Mutating a minibinder against a phage related protein from Neptunomonas

Target sequence: MKNNYQWLSDMLGKPWRAYATGENVEGVEAWDCWGVVVHAFYQLHGVALDRHLDIPTKSPRSFVRVVAQEITSGHWRQISHQKHGCVVLLATATRFHHIGIWLDINGGRLLHSTEGVGVALDSSAHLSNYNLVEYWEYVG

Starting binder sequence: VRERALRWLERLRENRRDEGYPAISAAYYVALAIGVEYEESGEDEEVARLAYRIAEEAFRAGNREEAARLVDELYERIR

A model of the two together, with the target as the first chain:
Amino acid sequence: MKNNYQWLSDMLGKPWRAYATGENVEGVEAWDCWGVVVHAFYQLHGVALDRHLDIPTKSPRSFVRVVAQEITSGHWRQISHQKHGCVVLLATATRFHHIGIWLDINGGRLLHSTEGVGVALDSSAHLSNYNLVEYWEYVG
Amino acid sequence: VRERALRWLERLRENRRDEGYPAISAAYYVALAIGVEYEESGEDEEVARLAYRIAEEAFRAGNREEAARLVDELYERIR
């Protein structure tokens, strides 16, 4: 049981870096928001999601291109509530777009990496900071 | 740029009658992404501006019929 979360312990607190999927650059391992989701999906579901390395996430606005590619892929279904291992798409009124993964631990936690904050677990109360919250599950 | 945008829009148009498909959300995110594609490439600034307007209208409108109309408008502009 506790061994299922060693991967999570290893990444918590790591810094955010655009376009990062856990690479160690000059001694610093870092993760962007999609990179966290890709890693978590492999750990939770054994699914190797596309890293979209050909779609650089150089700016916050570039991330929506990854979302568009995934939403139109046919691999996802929107659901009405959180589920363990589902993706959480988030947006503010000012068009800040973000993504994380929901873990059914400690009453429910969002695992995500945010610029300036890094990899963190946040409670469901954190979701109230966003104007749009959507849940998506992988269907193959 | 154009080919990727059309592929995304065609997927939305293929699913417009599927009641389980989240047409509003898909229209919003796809239109935003198209705006970024055209803005960053510099290929057509007018398409970028239209795409951003369509994303905003889809987000604000909140219904499937308007989302479908907006998708068609963007598709016809690009095709």

Every structure and outcome described here was computed, and none was measured.

1. E39W, in the binder's second helix, was predicted to be neutral. E39 had formed a salt bridge with target R61, whereas tryptophan found no steady partner. Binder Y52 also lost its hydrogen bond to R61, while binder Y29 gained one to target E134. The R61 contacts may have been dispensable or their loss offset, and the starting sequence remained the working design.

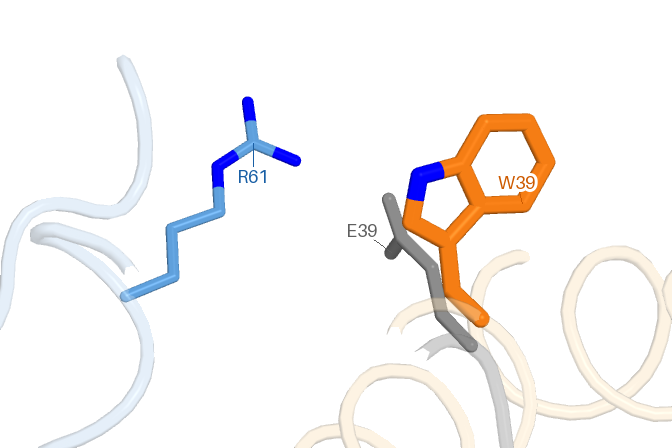
E39W beside target R61, with the old side chain in gray, the new one in orange and the target in blue. The close-ups each come from a single predicted structure, whose polar contacts are dashed; some don't hold up in repeat predictions, and the text doesn't count them.

2. Y28L in the second helix and Y52Q in the third together left predicted affinity about the same. Y28 had lain against target H97 and hydrogen-bonded to it, but leucine only grazed target T94 and L132. Position 52 traded a hydrogen bond to target R61 for one to T94. Links from binder E40 to target S62 and binder E56 to target R95 also disappeared, suggesting some tolerance among these polar contacts. Neither mutation was kept.

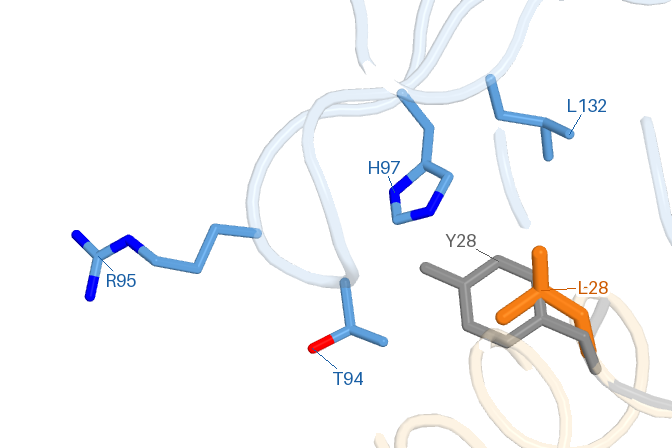
Y28L with target T94, R95, H97 and L132.

3. Y28F was also neutral in silico and was set aside. Removing the hydroxyl ended the hydrogen bond to target H97, but the ring still rested against H97 and also met target L132. Binder E56 again lost its salt bridge to target R95. The hydroxyl seemed to add little.

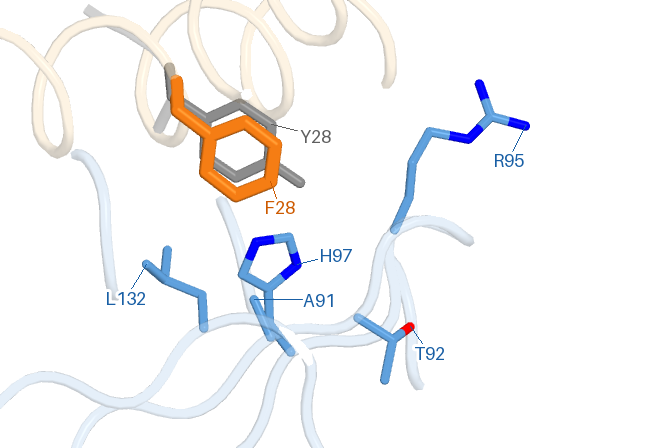
Y28F with target A91, T92, R95, H97 and L132.

4. G62R, in a binder loop, made no appreciable difference to predicted affinity. Neither glycine nor arginine held a contact with the target, so the new charge apparently had nothing to work with. Binder E40 lost its hydrogen bond to target S62, and the working design stayed as it was.

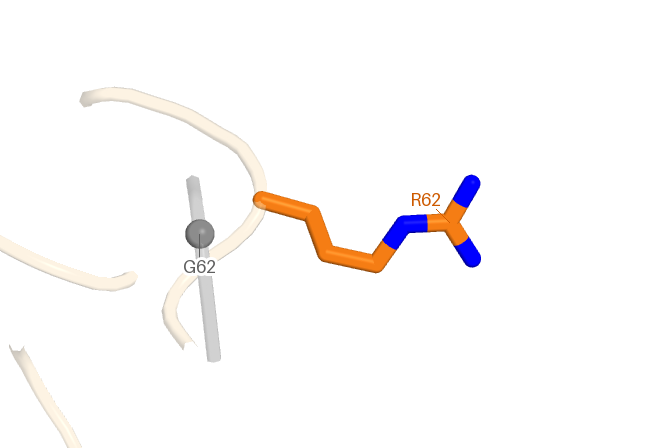
G62R, with no target residue near enough to be drawn.

5. With Y21F, in the loop before the second helix, predicted affinity rose. Tyrosine had brushed target I71 and T72, and phenylalanine brushed only I71, so the local contacts did not explain the gain. The benefit may have been indirect, since binder Y29 now settled against target E134 and hydrogen-bonded to it. Y21F entered the working design.

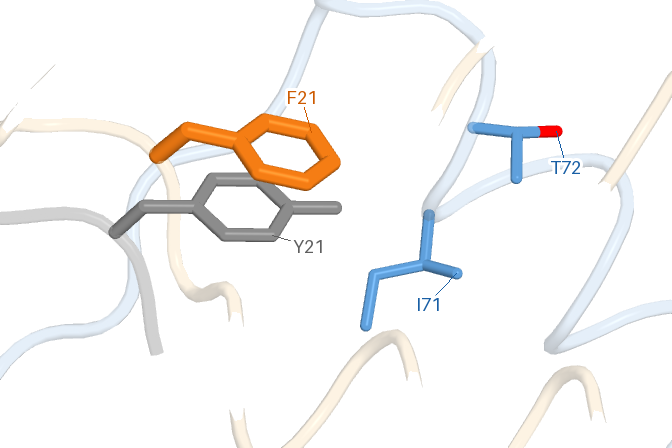
Y21F with target I71 and T72.

6. A33P, in the second helix, was predicted to be strongly deleterious and was discarded. Alanine had fitted against target V64, but the proline variant could not be placed reliably on the target. Proline lacks the backbone amide hydrogen that a helix uses for bonding, so it probably distorted the helix carrying much of the interface.

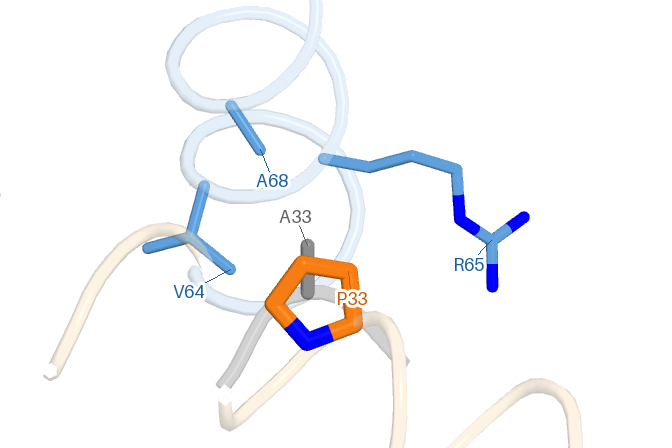
A33P with target V64, R65 and A68.

7. R11I, in the first helix, outperformed the working design in silico and was adopted. Arginine had touched target T72 and hydrogen-bonded to the backbone of T72 and S73. Isoleucine kept only the packing against T72. Elsewhere, binder L32 gained contact with target R95, and binder V30 lost contact with target A68. A compact nonpolar side chain may suit the threonine's methyl group better than a flexible arginine whose hydrogen bonds compete with water.

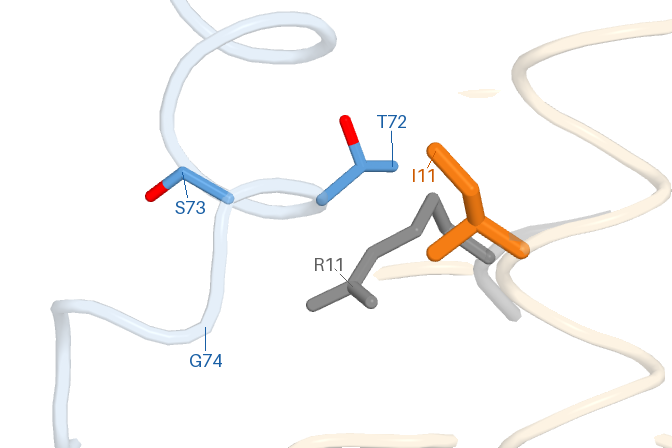
R11I with target T72, S73 and G74.

8. W8R, also in the first helix, made predicted affinity fall sharply. Tryptophan had spread across target R65, A68 and T72 and hydrogen-bonded to target Q69, whereas arginine scarcely reached R65. Binder P22, S25 and Y29 lost interactions too, although S25 gained a hydrogen bond to target E134. Exchanging an aromatic face for a positive charge near R65 was the likely cause, and W8 was retained.

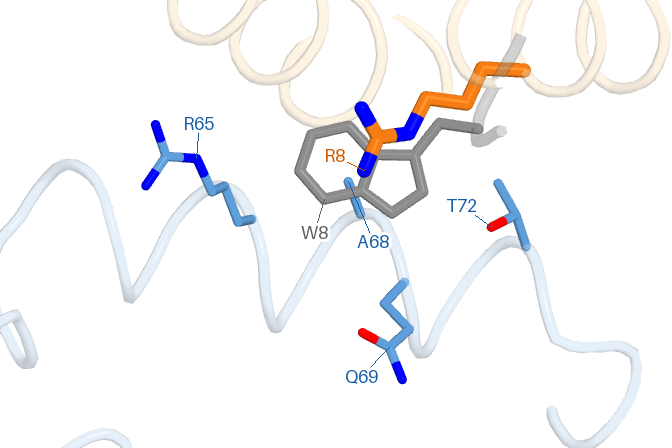
W8R with target R65, A68, Q69 and T72.

9. E56R, in the third helix, was predicted to destabilize the complex and was dropped. The salt bridge to target R95 vanished, and arginine made no lasting contact. Binder L32 also parted from R95, while binder S25 gained a hydrogen bond to target E134. Because trials 2 and 3 had lost the same bridge without a net penalty, placing a like charge near R95 may have mattered more than breaking the pair.

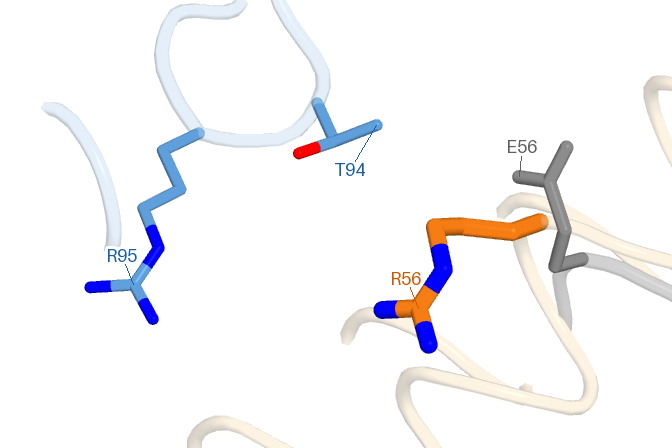
E56R with target T94 and R95.

10. I11R and N15R, paired in the first helix, underperformed in silico. The restored R11 still lay against target T72. Unlike asparagine, R15 reached the target, hydrogen-bonding to the backbone of T72 and S73 and touching G74. In light of trial 7, losing isoleucine was a plausible cause, though the pair did not separate the two effects. Added contacts had not ensured a better prediction, and the working design was unchanged.

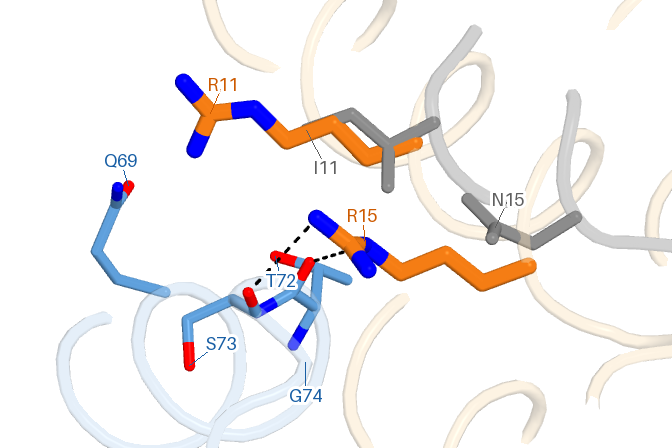
I11R and N15R with target Q69, T72, S73 and G74.

11. Combining W8Y in the first helix with S25A in the second held predicted affinity roughly level. Of tryptophan's contacts, tyrosine preserved only the one with target T72. Serine had hydrogen-bonded to target Q78 and touched target W136, while alanine bonded to target E134 through its backbone. The contrast with W8R suggested that another aromatic ring could serve at position 8, unless S25A masked a loss. Neither mutation was carried forward.

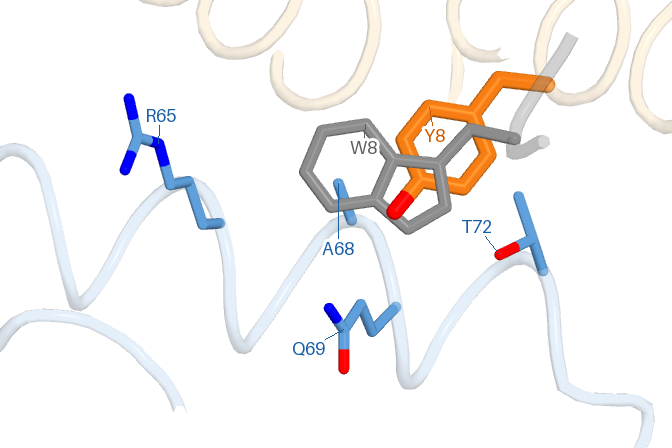
W8Y with target R65, A68, Q69 and T72.

12. E39R and E40P, neighbors in the second helix, produced a large decrease in predicted affinity. E39 had paired with target R61, and E40 had paired with target R65 and hydrogen-bonded to target S59. The variant had no dependable modelled position on the target and was rejected. Charge repulsion, a helix disrupted by proline, or both could have been responsible.

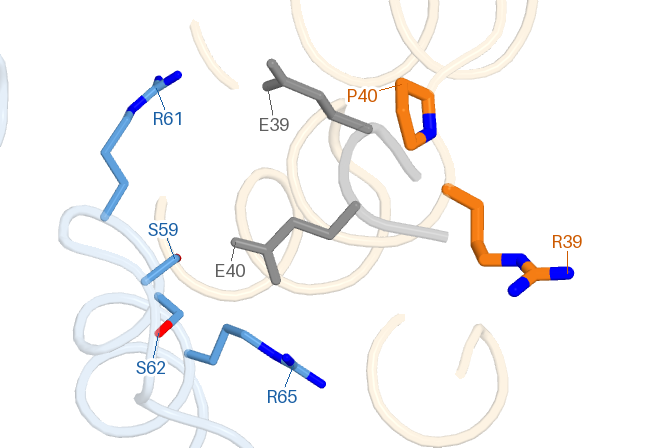
E39R and E40P laid onto the earlier design's pose, with target S59, R61, S62 and R65.

13. N15R in the first helix, now with S25R in the second, increased predicted affinity. Where asparagine had made no steady contact, R15 hydrogen-bonded to the backbone of target S73. R25 gave up serine's bond to target Q78 for a salt bridge with target E134, while staying against target W136. Arginine plausibly suited this spot because it can lie along an aromatic ring and pair with a carboxylate at once. Binder F21 also settled against target T72 and G74. Neither mutation could take sole credit, and both joined the working design.

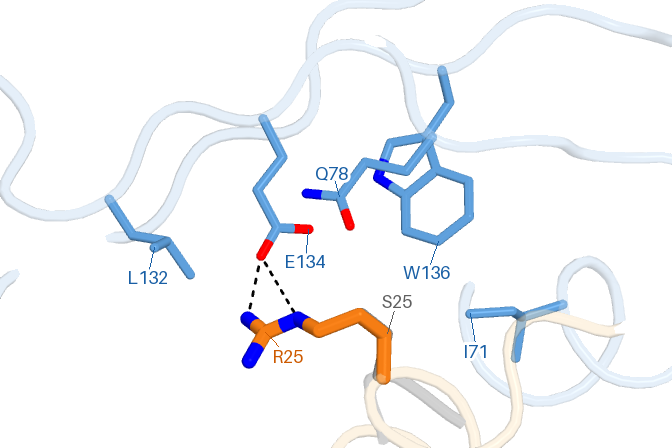
S25R with target I71, Q78, L132, E134 and W136.

14. For E37D, in the second helix, the prediction was neutral. The shorter aspartate preserved the salt bridge with target R65 but lost glutamate's packing against it, and binder R4 came near the like charge of R65. The negative charge appeared to matter more than side-chain length. E37 was left in place.

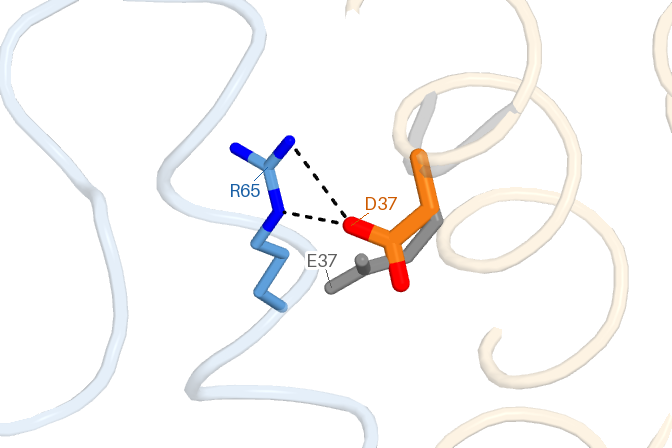
E37D with target R65.

15. A26I and E39Y, both in the second helix, were together predicted to be deleterious and were not kept. Isoleucine touched target I71 as alanine had, while tyrosine lost the bridge to target R61 and found no replacement. Binder F21 lost its packing against target T72 and G74, as did binder P22 against I71, though binder W8 gained packing against target Q69. Since E39W had been neutral, extra bulk at position 26 may have displaced the nearby loop, but A26I was not tested alone.

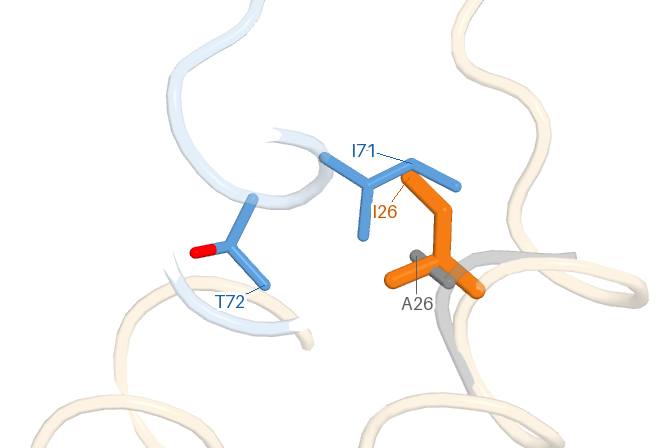
A26I with target I71 and T72.

16. Predicted affinity fell with R25I, in the second helix. Isoleucine maintained contact with target W136 but could not form the salt bridge to target E134, and binder F21 lost touch with target G74. This single mutation supported the inference that arginine offered more than nonpolar surface here, and R25 stayed.

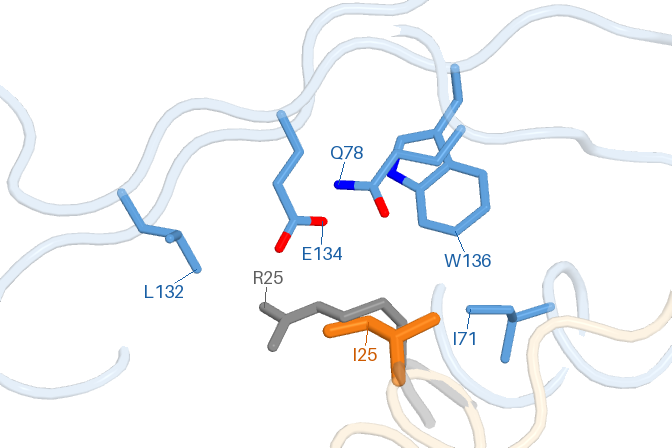
R25I with target I71, Q78, L132, E134 and W136.

17. A33Y in the second helix, with F59E in the third, was predicted to destabilize the complex severely. Tyrosine left alanine's partner, target V64, for target R65 and A68. Binder W8 lost its packing against those same residues, and its hydrogen bond to target Q69 gave way to simple contact, as though it had been crowded out. Glutamate abandoned phenylalanine's nonpolar contact with target L132. New contacts between binder R15 and target T72 did not compensate. Either mutation could have driven the decline, and both were discarded.

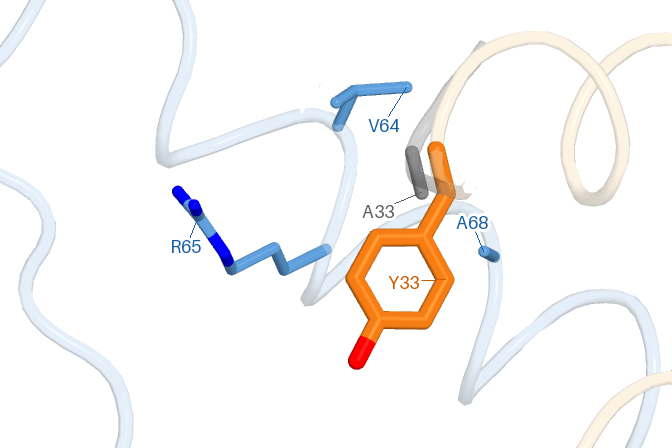
A33Y with target V64, R65 and A68.

The best design overall was the working design from trial 13, which carried R11I, N15R, Y21F and S25R. It far outperformed the starting binder in silico, and its interface was predicted with confidence.

Final binder sequence: VRERALRWLEILRERRRDEGFPAIRAAYYVALAIGVEYEESGEDEEVARLAYRIAEEAFRAGNREEAARLVDELYERIR

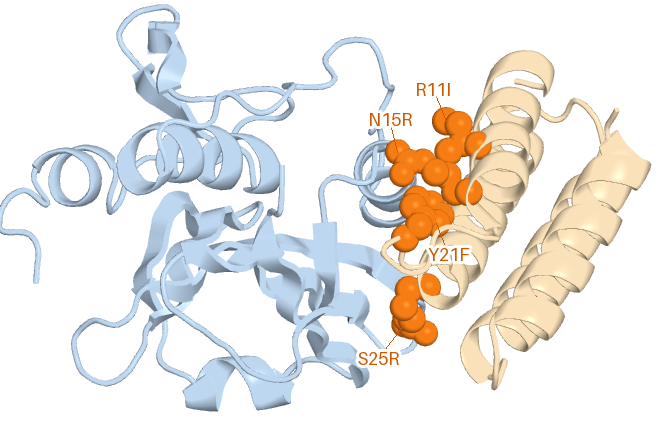
The whole final complex, with the target in pale blue, the binder in pale orange and the side chains that differ from the start as orange spheres.

The predictions favored a binder whose second helix laid nonpolar side chains against the target: A26 against I71, Y29 among V67, I71, L89 and H97, and L32 and A33 against V64. Alanine was the safest choice at binder positions 26 and 33, although larger residues other than proline were tried only in pairs. Around this center, the favored side chains were an aromatic ring at position 8 over the target helix, isoleucine at 11 against target T72, and phenylalanine at 21 near target T72 and G74. Binder F59 covered target L132, though its contribution was never isolated.

The predictions also favored complementary charge. Arginine at binder position 25 suited target E134 and W136, and it came with an arginine at 15 that reached the target backbone but was of uncertain value alone. Acidic residues at binder positions 37, 39, 40 and 56 faced target R61, R65 and R95. Individual salt bridges there could be lost at little predicted cost, and position 28 tolerated the loss of its hydroxyl. The changes to avoid were positive charge facing those target arginines, proline within the second helix, a purely nonpolar replacement for binder R25, and probably added bulk at positions 26 and 33.